# Substitutions in an antibody Fv against a thioredoxin-like fold protein

The target was a thioredoxin-like fold domain-containing protein from Gammaproteobacteria.

Target sequence: MQVQLLVTHTDFCIHNLERELDNVGIQYQIDYIEDNPKQVNAYHIRHSPNIFIQGKLIFRYQPSPAELKILLEKESLYQG

Starting Fv, numbered sequentially along each chain: VH: QVQLQESGAELVRPGASVKLSCKASGYTFTDNAMNWVKQRPGQGLEWIGNIILLLDITNYNQKFKDKATLTVDKSSNTAYIQLSSPTSEDSAVYYCTRPYPGKGYWGQGTTLTVSA VL: DIQLTQSPALMSASPGEKVTMTCSASSSIHRVYWYQQKPRSSPKPWIYLTSNLASGVPARFSGSGSGTSYSLTISSMEAEDAATYYCQQFNSYPYTFGGGTKLELK

Co-folded model of the target and the binder:
Amino acid sequence: MQVQLLVTHTDFCIHNLERELDNVGIQYQIDYIEDNPKQVNAYHIRHSPNIFIQGKLIFRYQPSPAELKILLEKESLYQG
Amino acid sequence: QVQLQESGAELVRPGASVKLSCKASGYTFTDNAMNWVKQRPGQGLEWIGNIILLLDITNYNQKFKDKATLTVDKSSNTAYIQLSSPTSEDSAVYYCTRPYPGKGYWGQGTTLTVSA
Amino acid sequence: DIQLTQSPALMSASPGEKVTMTCSASSSIHRVYWYQQKPRSSPKPWIYLTSNLASGVPARFSGSGSGTSYSLTISSMEAEDAATYYCQQFNSYPYTFGGGTKLELK
């Protein structure tokens, strides 16, 4: 499962999201809004964090732990 | 209160398969990955693998792929590690752990001794 | 595999001394976790996400770093701080540990 966190360098709350992903055991990539103008423009990114799963923008905000787990489980079913 | 209770110390002959257990309590068992870590006497820590319980995915360190088999019994909140064809190099303390930290939890460790 | 190299492998410090130990990654990572281990005990979570103290960890500890270079610092050594400290990365499988830094009371 491919997970990308697209965030600003100044996002102070990202560690909660990192903690939840590490706890579940999910690998993820951190990319910065400041360094990715094409993706920012293509998806009309205006805030941080943004969570892409399998290349699809799923959250434009910090999800709750419950929201995150439900969606990770759903996306896993598509992979089989 | 989260607790990881591991099985007791084992002494086995070389080649005799062994299965160690880790019983979890105090949290929803499927919400967190269960990890296994090996520590040989006087040596550092090695990550063996984990089970992502939310997704039913098992991941192995390639070094241990042919040595260790990780399983769970969700009805008893128990994780297992089975070691095939043990040698003296498998003599170690085996920890189960929820790797997440802040409130991360490690079992007390199970000492495995493989006799000469 | 991402290798973590801890330096020094062994060090001593007197009470009140500042202690700094390092964890170097073979490729860029986003965070490290630190554990304290005393003899005949399981490792204890100590620092998570590079710089956050685990519950019950004294304020004299701090962590820092980014990319390939991370450190754990004790501002003023205390006798109870004598232990082995391990770093771990969660950037990619396998979730490797460093070889450890053994800190002894001088």

Every structure and every effect on binding below was a computational prediction, and none was measured.

## The CDR3 loops and the helix around target Arg19

The first design combined VH P101W + VL F90L. VH Pro101 had no steady target contact, while VL Phe90 lay against target Asp22. The pair was predicted to strengthen binding and became the reference, the design to build on and compare against. VH Trp101 packed on target Arg19, VL Leu90 kept the Asp22 contact, and VL Arg31 moved its salt bridge from target Asp22 to Glu18. A broad ring suits arginine's flat end, though neither substitution could be credited alone.

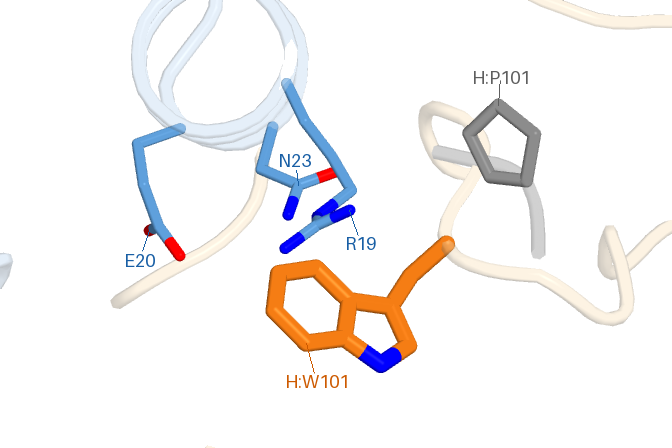
VH P101W near target Arg19, Glu20 and Asn23, with the old side chain gray, the new one orange and target residues blue. Each close-up shows one of several predicted models, with close polar atoms joined by dashes; the discussion ignores those that don't recur across predictions.

VH W101D + VL L90Y replaced those same residues, which touched target Arg19 and Asp22 respectively. The complex was expected to form about as readily, so the reference stood. VH Asp101 touched target Arg19 and Asn23, and VL Tyr90 still met Asp22. A negative charge beside arginine may have made up for the lost ring.

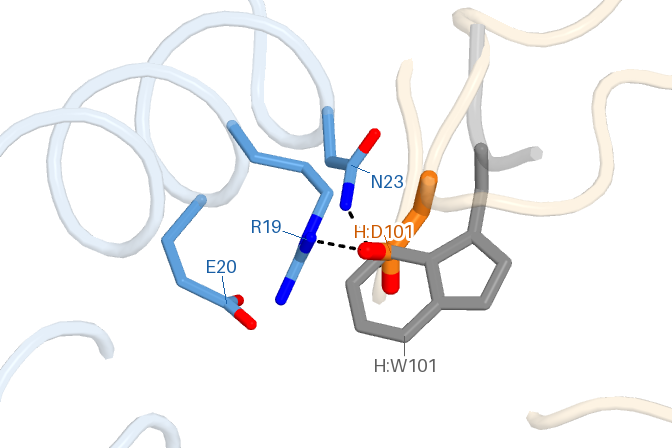
VH W101D near target Arg19, Glu20 and Asn23.

## The VH CDR1 and CDR2 loops and target Val24

VH I52V + L54D altered two CDR2 residues: Ile52 rested on target Val24 and Gly25, and Leu54 on Val24, Lys69 and Glu73. Predicted affinity fell far below the reference, and no reliable pose emerged. Shortening one side chain and charging the other probably spoiled a hydrophobic contact.

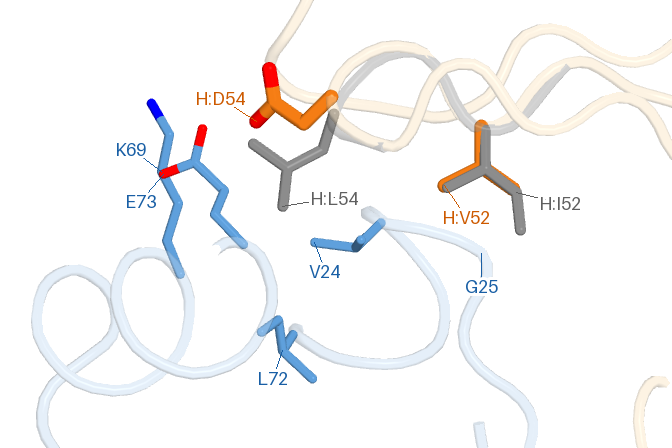
VH I52V + L54D laid onto the earlier pose, with target Val24, Gly25, Lys69, Leu72 and Glu73.

Next came VH A33Q + VL N91G. VH Ala33 made a backbone-to-backbone hydrogen bond with target Asn23, while VL Asn91 only grazed target Gln27. The modelled interaction gained strength, and this design became the reference. VH Gln33 kept that bond, added one to the backbone of target Asp22, and packed on Val24 and Gly25. VL Gly91 remained marginal. Glutamine's reach offered one possible explanation, but the substitutions were not separated.

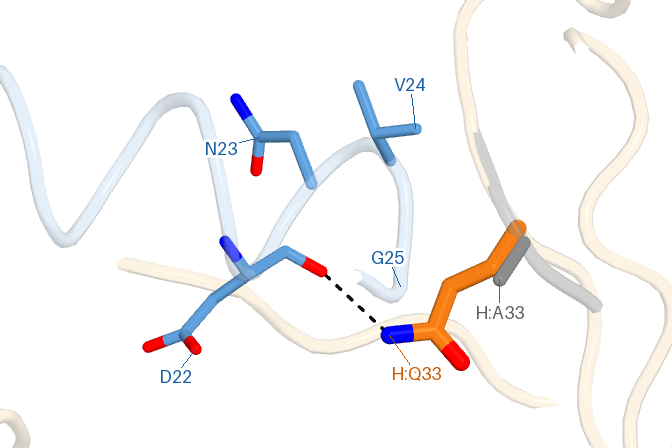
VH A33Q near target Asp22, Asn23, Val24 and Gly25.

## The edges of the site around target His15 and Asn23

In VH R98P + VL N52G, the outgoing VH Arg98 brushed target Asn23, and VL Asn52 hydrogen-bonded to target His15. The pair left predicted binding essentially unchanged and was not kept. Neither new residue held a steady contact, suggesting that the old contacts had contributed little.

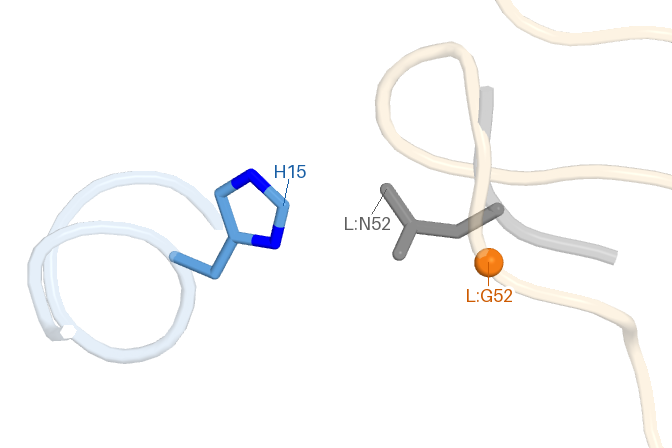
VL N52G near target His15.

VH K103L changed a CDR3 residue with no lasting target contact. The complex was predicted to form more readily, making this the new reference. VH Leu103 made no steady contact either, but VH Tyr100 gained packing on target Arg19, and VH Trp101 on His15 and Asn16. Some VL contacts faded, including Asn52's bond to target His15. The benefit was presumably indirect, perhaps through the way the loop settled against the helix.

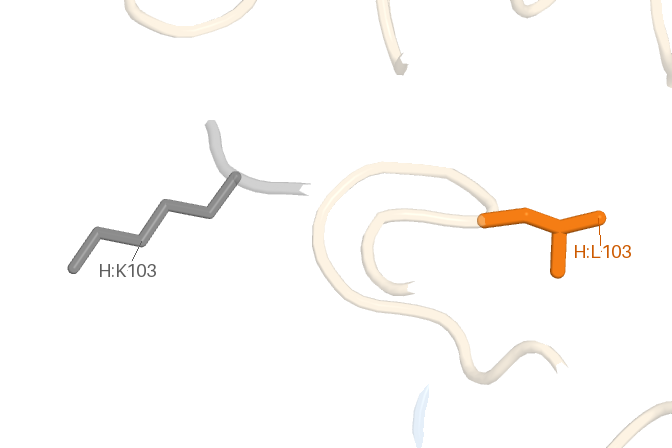
VH K103L, with the old binder laid onto the new pose and no target residue close enough to draw.

## VH CDR2 on the target's helices and VL CDR3 beside its loop

VH L55Q + VL S92H replaced VH Leu55, which lay on target Glu73 and Ser76, and VL Ser92, which skimmed target Gln27. Computed affinity declined steeply from the reference. VH Gln55 retained only the Ser76 contact, and VL His92 remained peripheral. Losing a nonpolar surface against Glu73's carbon chain was a plausible cause, although the histidine could also have mattered.

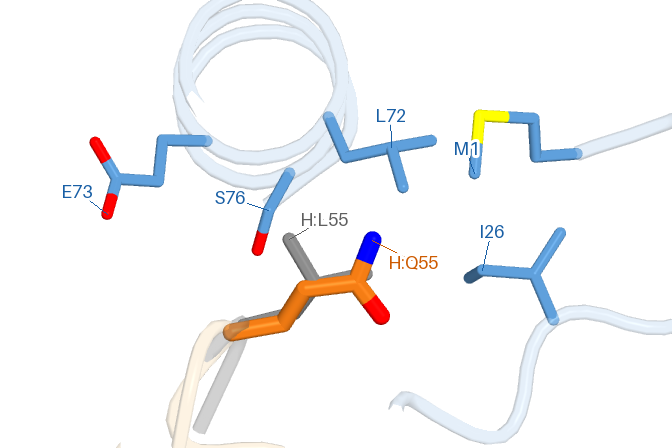
VH L55Q near target Met1, Ile26, Leu72, Glu73 and Ser76.

VH L54W + VL S92Y enlarged VH Leu54, seated among target Val24, Lys69 and Glu73, and again changed the lightly engaged VL Ser92. The predicted interaction lost much of its strength, and the reference stayed. VH Trp54 additionally reached target Ile26 and Leu72, and VL Tyr92 made a backbone hydrogen bond with Gln27. However, VH Asp31 lost its packing on target Lys69, as did VH Ile52 on Val24. The tryptophan may have crowded its neighbors, or bulk at VL 92 may have hurt both this design and the previous one.

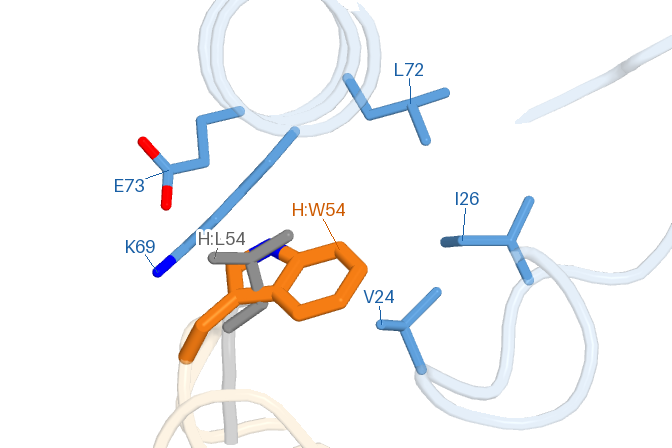
VH L54W near target Val24, Ile26, Lys69, Leu72 and Glu73.

VH L54A + VL L90M shrank the same VH leucine and exchanged the VL leucine lying on target Asp22. The pair was predicted to weaken binding and was set aside. VH Ala54 scarcely reached target Val24, and VH Leu55 lost Glu73. VL Met90 kept the Asp22 contact and added a backbone hydrogen bond with target Gln27, so an underfilled space at VH 54 seemed the likelier cause.

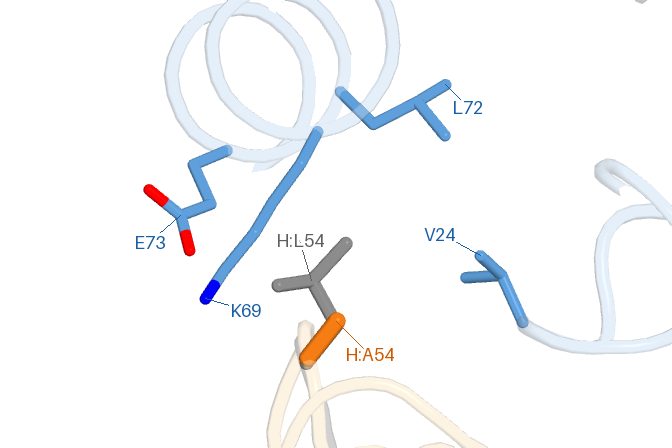
VH L54A near target Val24, Lys69, Leu72 and Glu73.

VH I52L + L54H revisited the two residues that shared target Val24. The complex was expected to form far less readily than the reference, and it could not be placed with confidence. No contacts were available to explain this, but altered branching at VH 52 and a polar ring at VH 54 may have fitted the patch poorly.

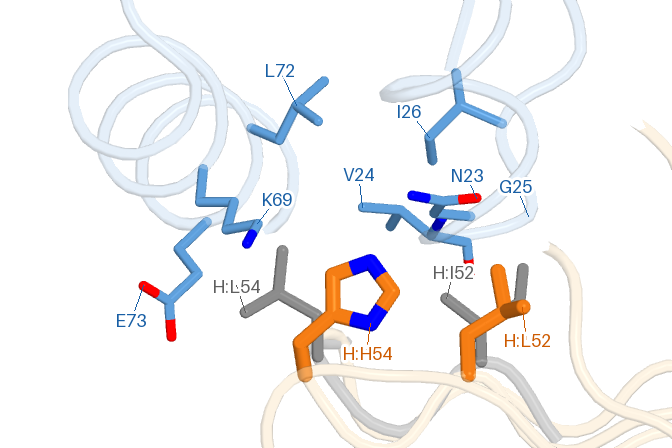
VH I52L + L54H laid onto the earlier pose, with target Asn23 through Ile26, Lys69, Leu72 and Glu73.

## The helix face from target His15 to Asn23

VH R98L + W101V removed Arg98's slight touch on target Asn23 and the ring spanning target His15, Asn16 and Arg19. Predicted affinity declined from the reference. VH Leu98 had no steady contact, Val101 made only a backbone hydrogen bond with target Asn23, and Tyr100 lost Arg19. Since VH 98 had tolerated proline, valine was the likelier cause, offering neither tryptophan's breadth nor aspartate's charge.

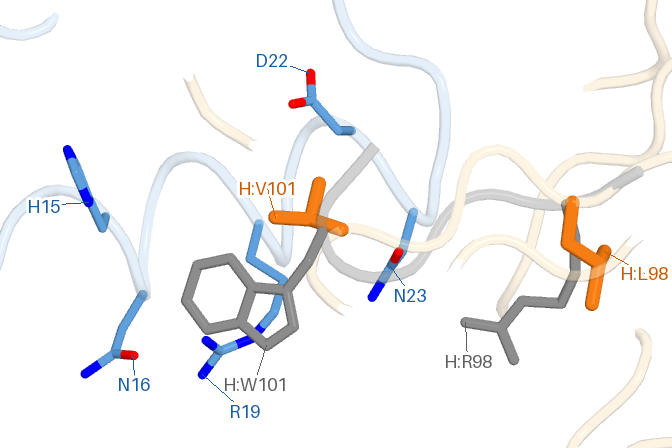
VH R98L + W101V near target His15, Asn16, Arg19, Asp22 and Asn23.

VH R98Q + VL R31S changed the marginal VH Arg98 together with VL Arg31, which formed a salt bridge with target Glu18. The modelled interaction weakened sharply, and the design was dropped. Neither replacement held a contact and the pose shifted, with VH Trp101 leaving target Asn16 and VL Leu49 leaving Glu18. The salt bridge had probably helped anchor the binder, though its removal was not tested alone.

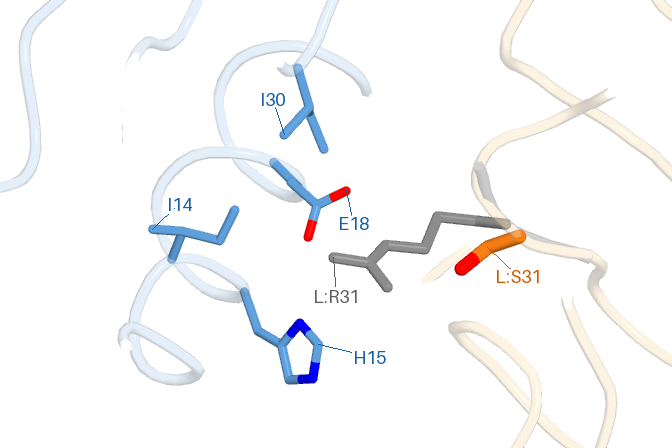
VL R31S near target Ile14, His15, Glu18 and Ile30.

## Target Arg19 through Gln29

VH Q33A reverted the glutamine that contacted target Asp22 through Gly25. This left predicted binding about the same, and the reference kept its glutamine. VH Ala33 preserved only the backbone bond with target Asn23. The extra side-chain contacts thus appeared dispensable here, casting doubt on them as the source of the earlier gain.

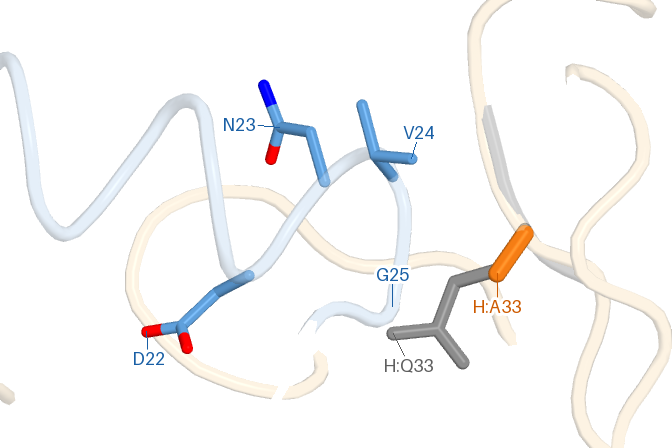
VH Q33A near target Asp22, Asn23, Val24 and Gly25.

VL G91A + Y93F altered Gly91, at the fringe of target Gln27, and Tyr93, which packed on Gln27 and hydrogen-bonded to the backbone of target Gly25. The complex was predicted to form about as readily, leaving the reference in place. VL Phe93 kept the packing without the bond, while Ala91 gained a backbone hydrogen bond with Gln27. Either the hydroxyl mattered little or the new bond offset its loss.

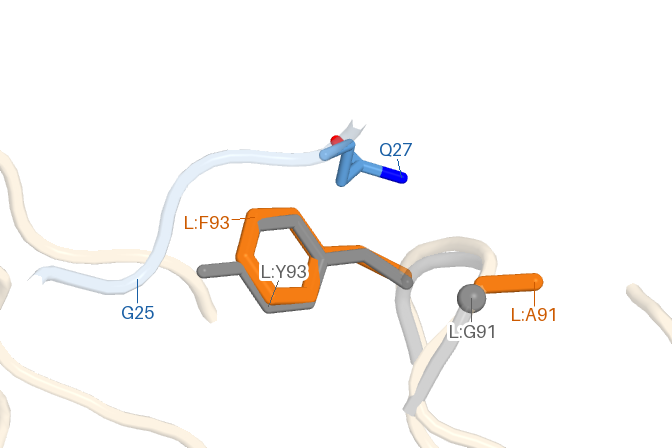
VL G91A + Y93F near target Gly25 and Gln27.

VL G91H + Y93F started from the same two residues beside target Gln27. Computed affinity showed no clear departure from the reference, which was retained. VL His91 hydrogen-bonded to target Gln29, and Phe93 again rested on Gln27. Position 91 apparently had room for varied side chains.

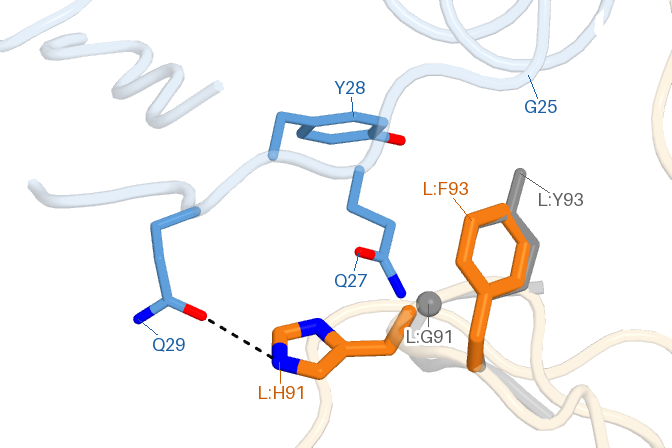
VL G91H + Y93F near target Gly25, Gln27, Tyr28 and Gln29.

VH Y100G removed a ring that packed on target Arg19. The predicted interaction roughly kept the strength of the reference, and the substitution was not adopted. VH Gly100 merely brushed target Asn23. Neighboring VH Trp101 may have covered Arg19 well enough alone.

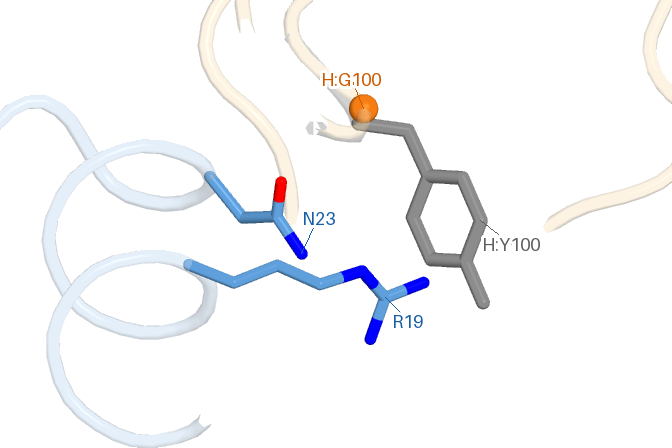
VH Y100G near target Arg19 and Asn23.

## What the predictions favored for this target

The best design carried VH A33Q + P101W + K103L and VL F90L + N91G. Its interface was modelled with confidence, and its predicted binding was far better than that of the starting Fv.

Its sequence: VH: QVQLQESGAELVRPGASVKLSCKASGYTFTDNQMNWVKQRPGQGLEWIGNIILLLDITNYNQKFKDKATLTVDKSSNTAYIQLSSPTSEDSAVYYCTRPYWGLGYWGQGTTLTVSA VL: DIQLTQSPALMSASPGEKVTMTCSASSSIHRVYWYQQKPRSSPKPWIYLTSNLASGVPARFSGSGSGTSYSLTISSMEAEDAATYYCQQLGSYPYTFGGGTKLELK

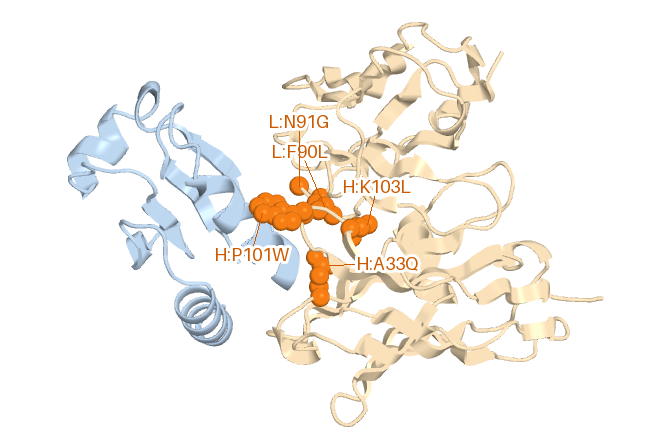
The final complex, with the target pale blue, the binder pale orange and side chains that differ from the start as orange spheres.

The predictions favored aliphatic residues in VH CDR2: Ile52 on target Val24 and Gly25, Leu54 among Val24, Lys69 and Glu73, and Leu55 on Glu73 and Ser76. Along the other helix, they favored a positive VL Arg31 opposite target Glu18 and a broad VH Trp101 over His15, Asn16 and Arg19, with aspartate tolerated there in an earlier design. Leucine was preferred to lysine at VH 103, despite making no steady contact. The salt bridge from VH Asp31 to target Lys69 and the hydrogen bond from VL Tyr33 to Asp22 were present at both start and finish but went untested.

VH 33 and 100 and VL 91 accepted other side chains, as VL 93 did phenylalanine. The changes to avoid, all judged from paired substitutions, were resizing or adding polarity to VH Leu54, disturbing VH Ile52 or Leu55, removing VL Arg31, placing valine at VH 101 and adding bulk at VL 92.